# Tuning a nanobody against a Myxococcota prolyl isomerase

The binder covers a mixed surface on a peptidyl-prolyl cis-trans isomerase from Myxococcota: hydrophobic side chains and exposed backbone on strands and loops, bordered by acidic residues and a helix. Every structure and outcome here comes from computation, and none from experiment.

Target: METVQPNAFVTVEYTLKDDEGELLDASDPTMGGAPIEYVHGYGMLVPGLELGLLGLRAGDTKEIEVSSEDGFGERDEELVMLVDREDFPAEVHVGDEFVAESSEGEEAVMHVLEVREDGVVVDANHPLAGERLHYSVTVKSIRAATQEEIEKAAADLNEAEEEVNPDPVPQELVTLGRKEPADKKDLN

Starting nanobody: QVQLQESGGGLVQAGGSLRLSCAASERIFSSYSMGWFRQAPGREREFLAQIERYLGITYYAESVKDRTTISRDNAKNTVYLEMNNLNADDTGIYFCAASNVQGGFSERLYQYWGQGTQVTVSS

Numbering is sequential along each chain, not an antibody scheme. The nanobody's CDR3 lies across the target's Leu24, Asp25 and Phe72, while CDR2 meets its Met44 and the helix. Each round edits the incumbent, the best design so far.

## Round 1

With arginine 27 to tyrosine in CDR1 and leucine 55 to phenylalanine in CDR2, the modelled interface deteriorates. Position 27 makes no lasting contact either way. The new ring keeps leucine's contacts with target Met44, Glu149 and Lys152 and adds Val39 and Ala153, but the binder shifts, perhaps to accommodate the bulk.

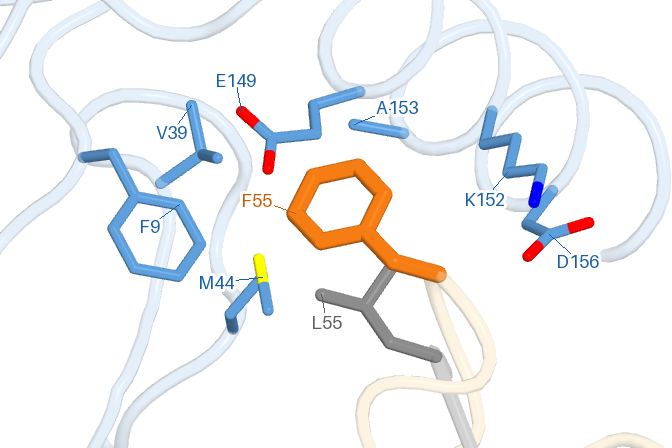
Leucine 55 to phenylalanine near target Val39, Met44 and Lys152, with the old side chain gray, the new one orange and target residues blue. Here and below, any dashes link polar atoms that lie close in one sampled model; only those that persist from model to model count as bonds in the text.

## Round 2

Serine 106 to isoleucine and glutamine 111 to leucine, both in CDR3, make the modelled interface deteriorate. Binder Leu111 adds target His126 to the existing Phe72 contact. Ile106 still touches target Leu24, but serine's backbone hydrogen bond to it disappears and the pose moves. Extra hydrophobic contact may not repay that loss.

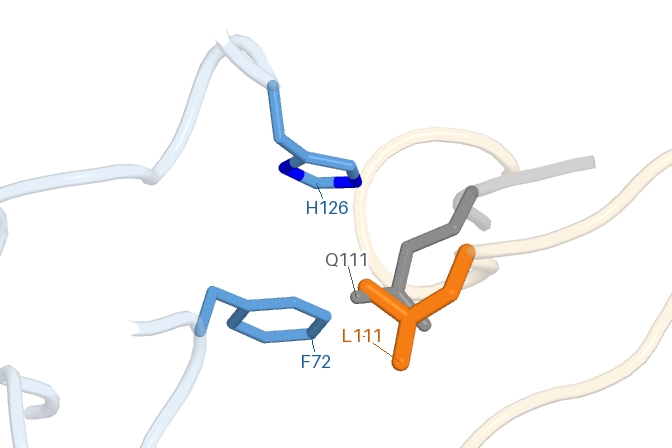
Glutamine 111 to leucine beside target Phe72 and His126.

## Round 3

After serine 31 to threonine in CDR1 and phenylalanine 105 to leucine in CDR3, the modelled interface improves. Position 31 has no stable contact before or after. Binder Leu105 keeps the backbone hydrogen bond to target Asp25, trading Leu24, Ala26 and Met31 for Gly32 and Gly33. A smaller side chain may fit better against these glycines, which leave the backbone exposed. Both edits enter the incumbent.

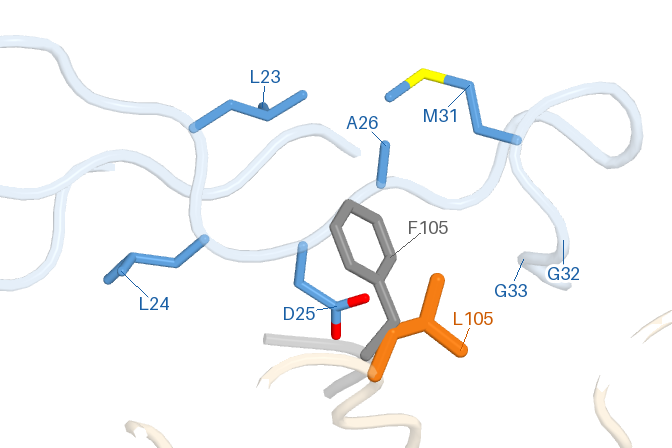
Phenylalanine 105 to leucine near target Asp25, Met31, Gly32 and Gly33.

## Round 4

Pairing arginine 53 to isoleucine in CDR2 with leucine 109 to tyrosine in CDR3, the modelled interface deteriorates sharply. No reliable placement emerges. The incumbent's Arg53 has no persistent partner, whereas its Leu109 nestles among target Leu16, Leu24, Asp25 and Phe72. A long, polar-tipped ring may not fit that largely hydrophobic pocket.

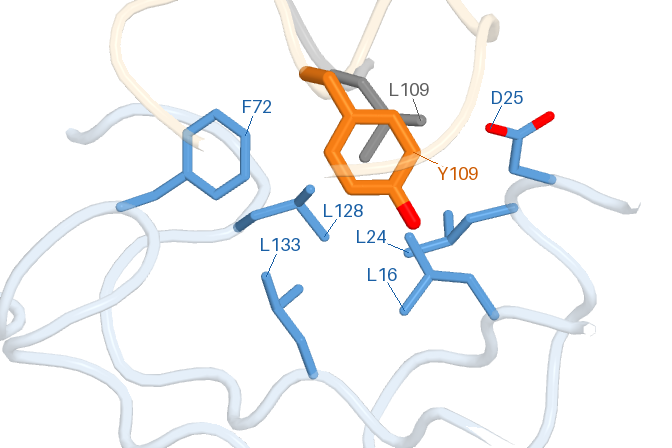
Leucine 109 to tyrosine, overlaid on the incumbent's pose among target Leu16, Leu24 and Phe72.

## Round 5

Arginine 53 to isoleucine returns with leucine 55 to valine, and the modelled interface deteriorates severely. The binder's position becomes uncertain. Its Leu55 reaches from target Met44 to helix residues Glu149, Lys152 and Ala153, which shorter valine may fail to do. However, this setback and the previous one both remove binder Arg53, whose charge could matter on an acidic target.

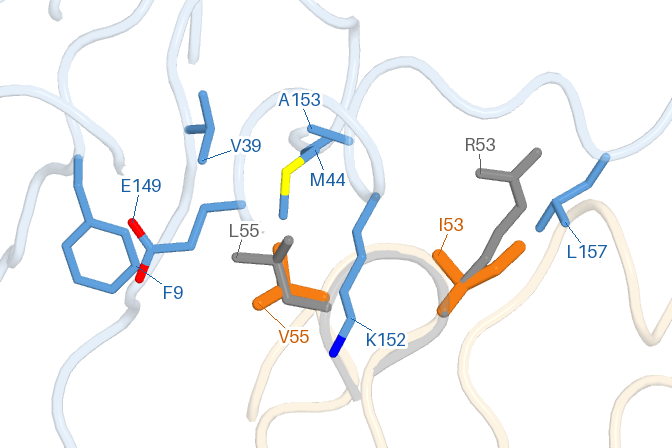
Leucine 55 to valine and arginine 53 to isoleucine, overlaid on the incumbent's pose near target Met44 and Lys152.

## Round 6

With glutamate 26 to alanine in CDR1 and leucine 109 to phenylalanine, the modelled interface deteriorates greatly. There is no trustworthy pose to inspect. Binder Glu26 has no regular partner to lose, so suspicion falls on position 109. Phenylalanine lacks tyrosine's hydroxyl, suggesting that the ring itself suits the pocket poorly.

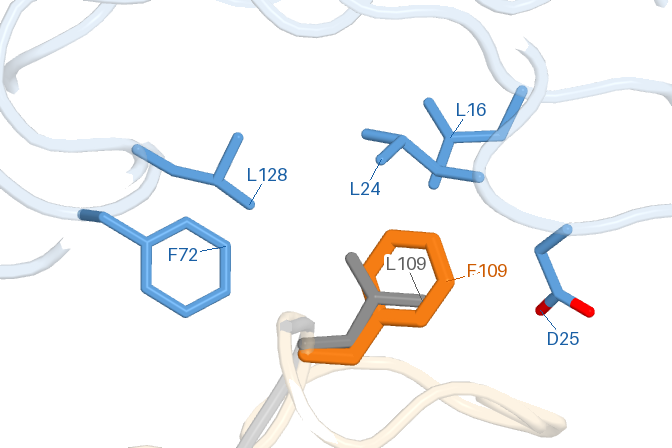
Leucine 109 to phenylalanine, overlaid on the incumbent's pose by target Leu16, Leu24 and Phe72.

## Round 7

Leucine 55 to glycine, together with glutamine 102 to leucine in CDR3, makes the modelled interface deteriorate steeply. The binder finds no dependable position. Glycine removes the side chain lying against target Met44 and the helix, while leucine cannot make glutamine's hydrogen bond to the backbone of target Glu37. This round cannot separate the two losses.

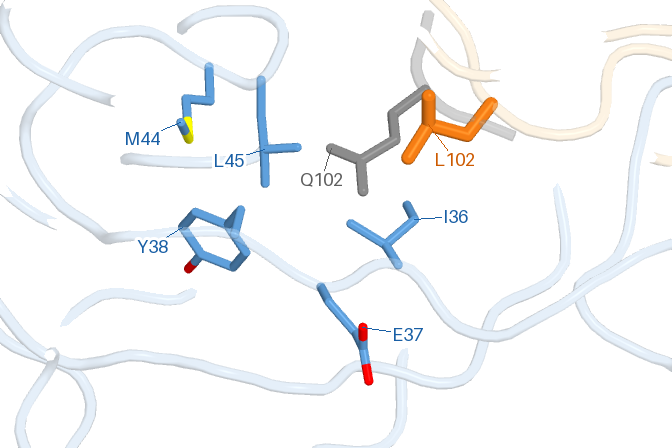
Glutamine 102 to leucine near target Ile36, Glu37 and Leu45.

## Round 8

CDR3 takes glycine 103 to aspartate, serine 106 to glutamine and leucine 109 to isoleucine, and the modelled interface deteriorates drastically. No convincing complex forms. Binder Gly103 grazes target Tyr14 and Asp25, so aspartate could bring crowding and repulsion. Glutamine enlarges a residue resting on target Leu24, and isoleucine moves the branch point at 109 closer to the backbone. Any of these could be responsible.

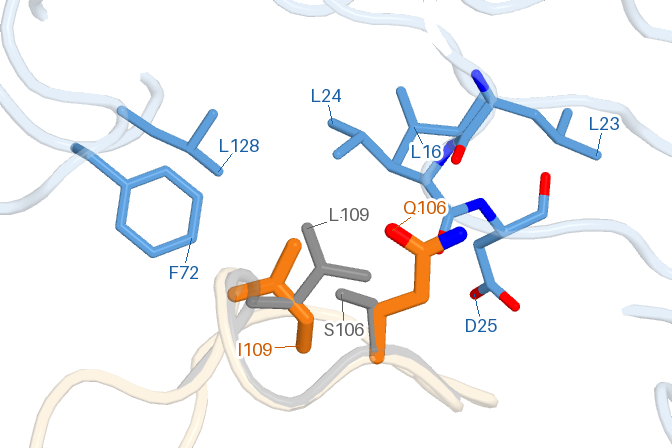
Leucine 109 to isoleucine and serine 106 to glutamine, overlaid on the incumbent's pose near target Leu24 and Phe72.

## Round 9

Serine 30 to glutamine in CDR1 and leucine 105 to asparagine leave the modelled interface essentially unchanged. Position 30 stays unengaged. Binder Asn105 retains the backbone bond to target Asp25 and replaces packing with hydrogen bonds to Asp25 and the backbone of Ala26 and Gly32. Binder Gly103 also bonds to target Tyr14. A polar residue shaped like leucine seems tolerable at 105, but the incumbent stays.

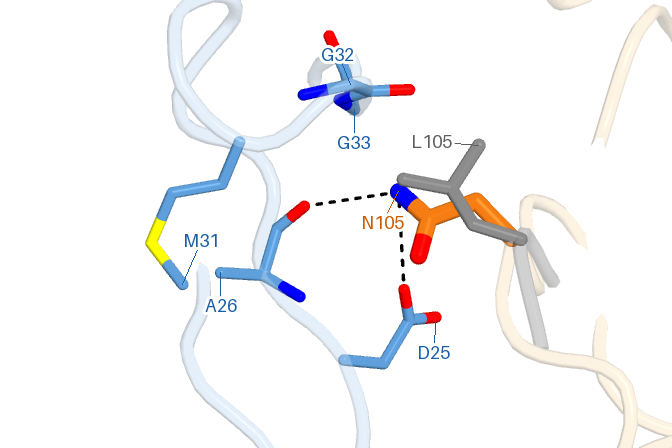
Leucine 105 to asparagine beside target Asp25, Ala26 and Gly32.

## Round 10

Under tyrosine 54 to alanine and tyrosine 59 to glutamate in CDR2, plus leucine 105 to isoleucine, the modelled interface deteriorates. Binder Ala54 touches target Met44 and Asp156 but lacks tyrosine's hydrogen bond to the Gly43 backbone. Binder Glu59 adds a bond to the backbone of target Ala34, while Ile105 leaves the glycine pair for Met31. The salt bridge from binder Arg108 to target Glu22 also goes, so several losses may contribute.

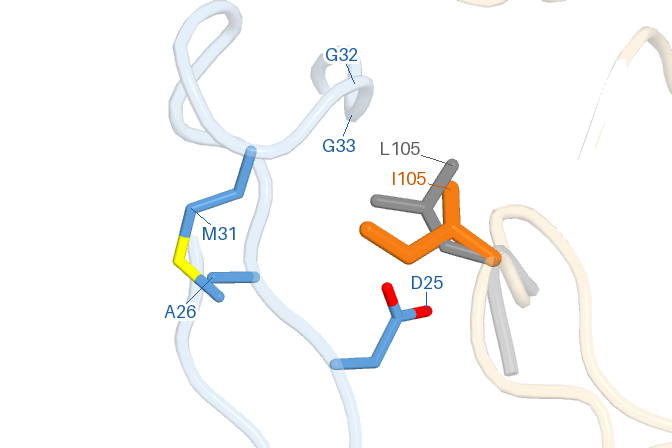
Leucine 105 to isoleucine near target Met31, Gly32 and Gly33.

## Round 11

Given tyrosine 54 to tryptophan, glycine 103 to serine and leucine 105 to valine, the modelled interface deteriorates. Binder Trp54 rests on target Met44 and Asp156 without the Gly43 bond. Ser103 hydrogen-bonds to target Tyr14 and Ala34, but Val105 loses its packing. The pose shifts, and CDR3 gives up links to target Glu22, Glu37 and Gly71, which may outweigh its gains.

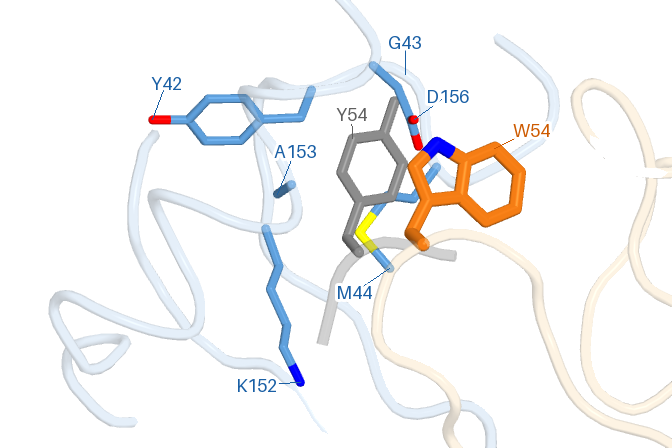
Tyrosine 54 to tryptophan near target Gly43, Met44 and Asp156.

## Round 12

When valine 101 to methionine in CDR3 accompanies leucine 109 to phenylalanine, the modelled interface deteriorates heavily. The binder cannot be placed with confidence. Its Val101 and Leu109 both lean on target Phe72, so enlarging them plausibly crowds that ring.

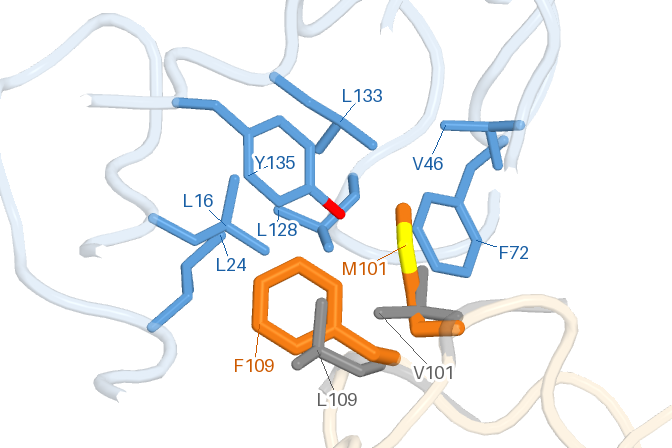
Leucine 109 to phenylalanine and valine 101 to methionine, overlaid on the incumbent's pose around target Phe72.

## Round 13

Glutamate 52 to glutamine in CDR2 and leucine 105 to tyrosine make the modelled interface deteriorate. Where glutamate only brushes target Met44, binder Gln52 bonds to the Glu37 backbone, and binder Gln102 switches from Glu37 to Met44. Tyr105 adds contacts with target Ala26 and Met31, while binder Glu26 nears the like-charged target Glu163. That repulsion or the rearranged bonds might offset the broader packing.

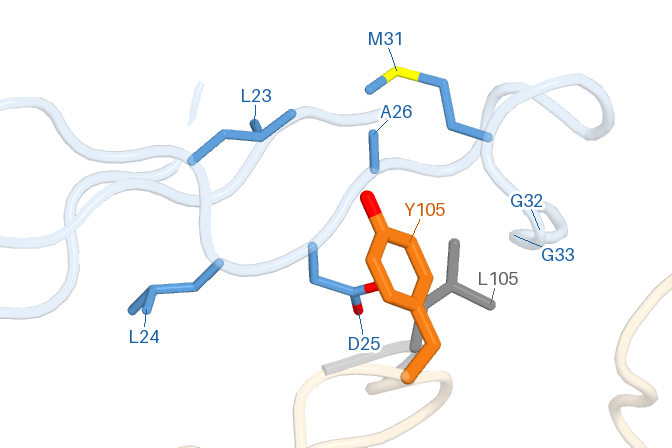
Leucine 105 to tyrosine beside target Ala26, Met31 and Gly32.

## Round 14

With arginine 27 to lysine, tyrosine 54 to histidine and, in CDR3, tyrosine 112 to phenylalanine, the modelled interface improves. Binder Lys27 now reaches target Glu162, an oppositely charged partner. His54 gives up the Gly43 bond but fits against target Met44 and Ala153, and Phe112 adds target Asn165 to Pro166. Binder Gln3 and Tyr32 also engage target Asp167 and Val164. A better hold on this stretch after the helix may explain the gain. All three edits carry forward.

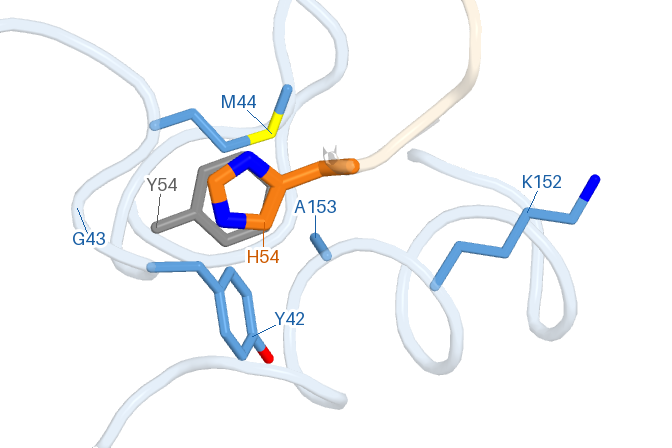
Tyrosine 54 to histidine near target Gly43, Met44 and Ala153.

## Round 15

Following arginine 53 to lysine, histidine 54 to phenylalanine and leucine 105 to isoleucine, the modelled interface deteriorates. Position 53 remains marginal, skimming target Asp156. Binder Phe54 exchanges target Ala153 for Gly43, Ile105 again loses the glycine pair, and binder Gln3 releases target Asp167. Branching next to the backbone may keep residue 105 from settling on the loop.

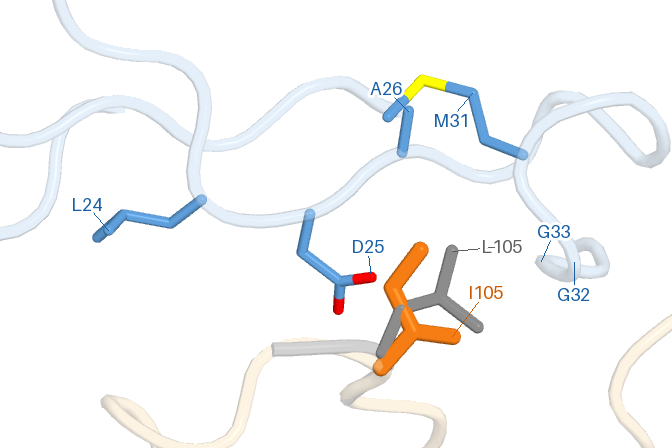
Leucine 105 to isoleucine near target Asp25, Gly32 and Gly33.

## Round 16

Combine glutamine 102 to leucine with leucine 105 to methionine, and the modelled interface improves. Binder Leu102 sheds the hydrogen bond to target Glu37 and adds Ile36 to its Leu45 contact, a good hydrophobic match. Flexible Met105 keeps the Asp25 backbone bond and the glycine pair. Binder Leu55 gains target Val39 and Ala153, and Ile57 gains Phe9. Since Leu102 is tolerated here, glycine 55 looks the likelier cause of round 7's setback. Both edits are kept.

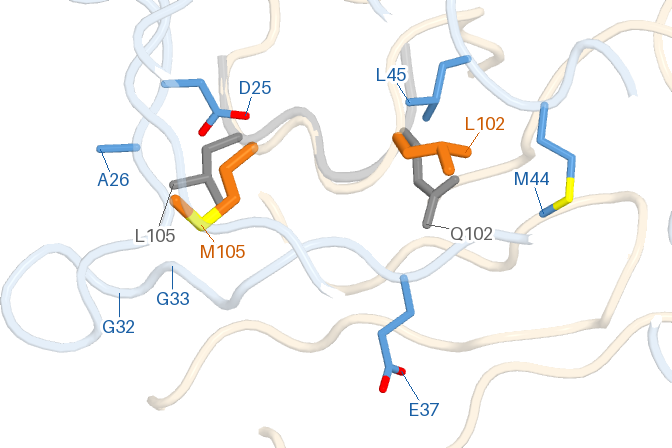
Glutamine 102 to leucine and leucine 105 to methionine near target Gly32, Gly33, Glu37 and Leu45.

## The resulting design

Round 16 gives the best design overall, with a confidently predicted interface that is greatly improved over the start. It carries Lys27, Thr31, His54, Leu102, Met105 and Phe112.

Final nanobody: QVQLQESGGGLVQAGGSLRLSCAASEKIFSTYSMGWFRQAPGREREFLAQIERHLGITYYAESVKDRTTISRDNAKNTVYLEMNNLNADDTGIYFCAASNVLGGMSERLYQFWGQGTQVTVSS

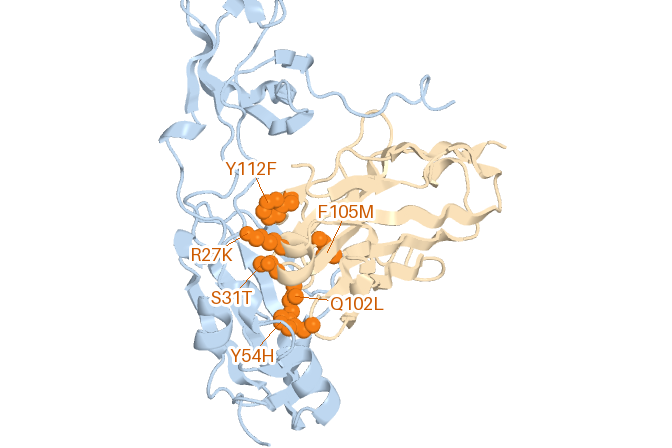
The final complex, with the target pale blue, the binder pale orange and side chains that differ from the start as orange spheres.

## What this target wants

Edits always came in groups, so preferences at single positions are inferences. The predictions favor keeping leucine at binder position 109, among target Leu16, Leu24 and Phe72, and at 55, between target Met44 and the helix. Every variant replacing either fares worse. They also favor retaining binder Arg108, which pairs with target Asp18 and Glu22, and the CDR3 backbone bonds to target Asp25 and His126.

At binder position 105, the predictions favor methionine or leucine against the target's glycine loop, tolerate asparagine, and disfavor rings, valine and isoleucine. Leucine suits 102, beside target Ile36 and Leu45, and histidine suits 54, beside Met44 and Ala153. Binder Lys27 and Phe112 complement the target's Glu162 and Pro166.

The modelled outcomes argue against crowding target Phe72, enlarging binder Gly103 or Ser106, replacing Arg53, or accepting extra contacts at the price of a displaced pose.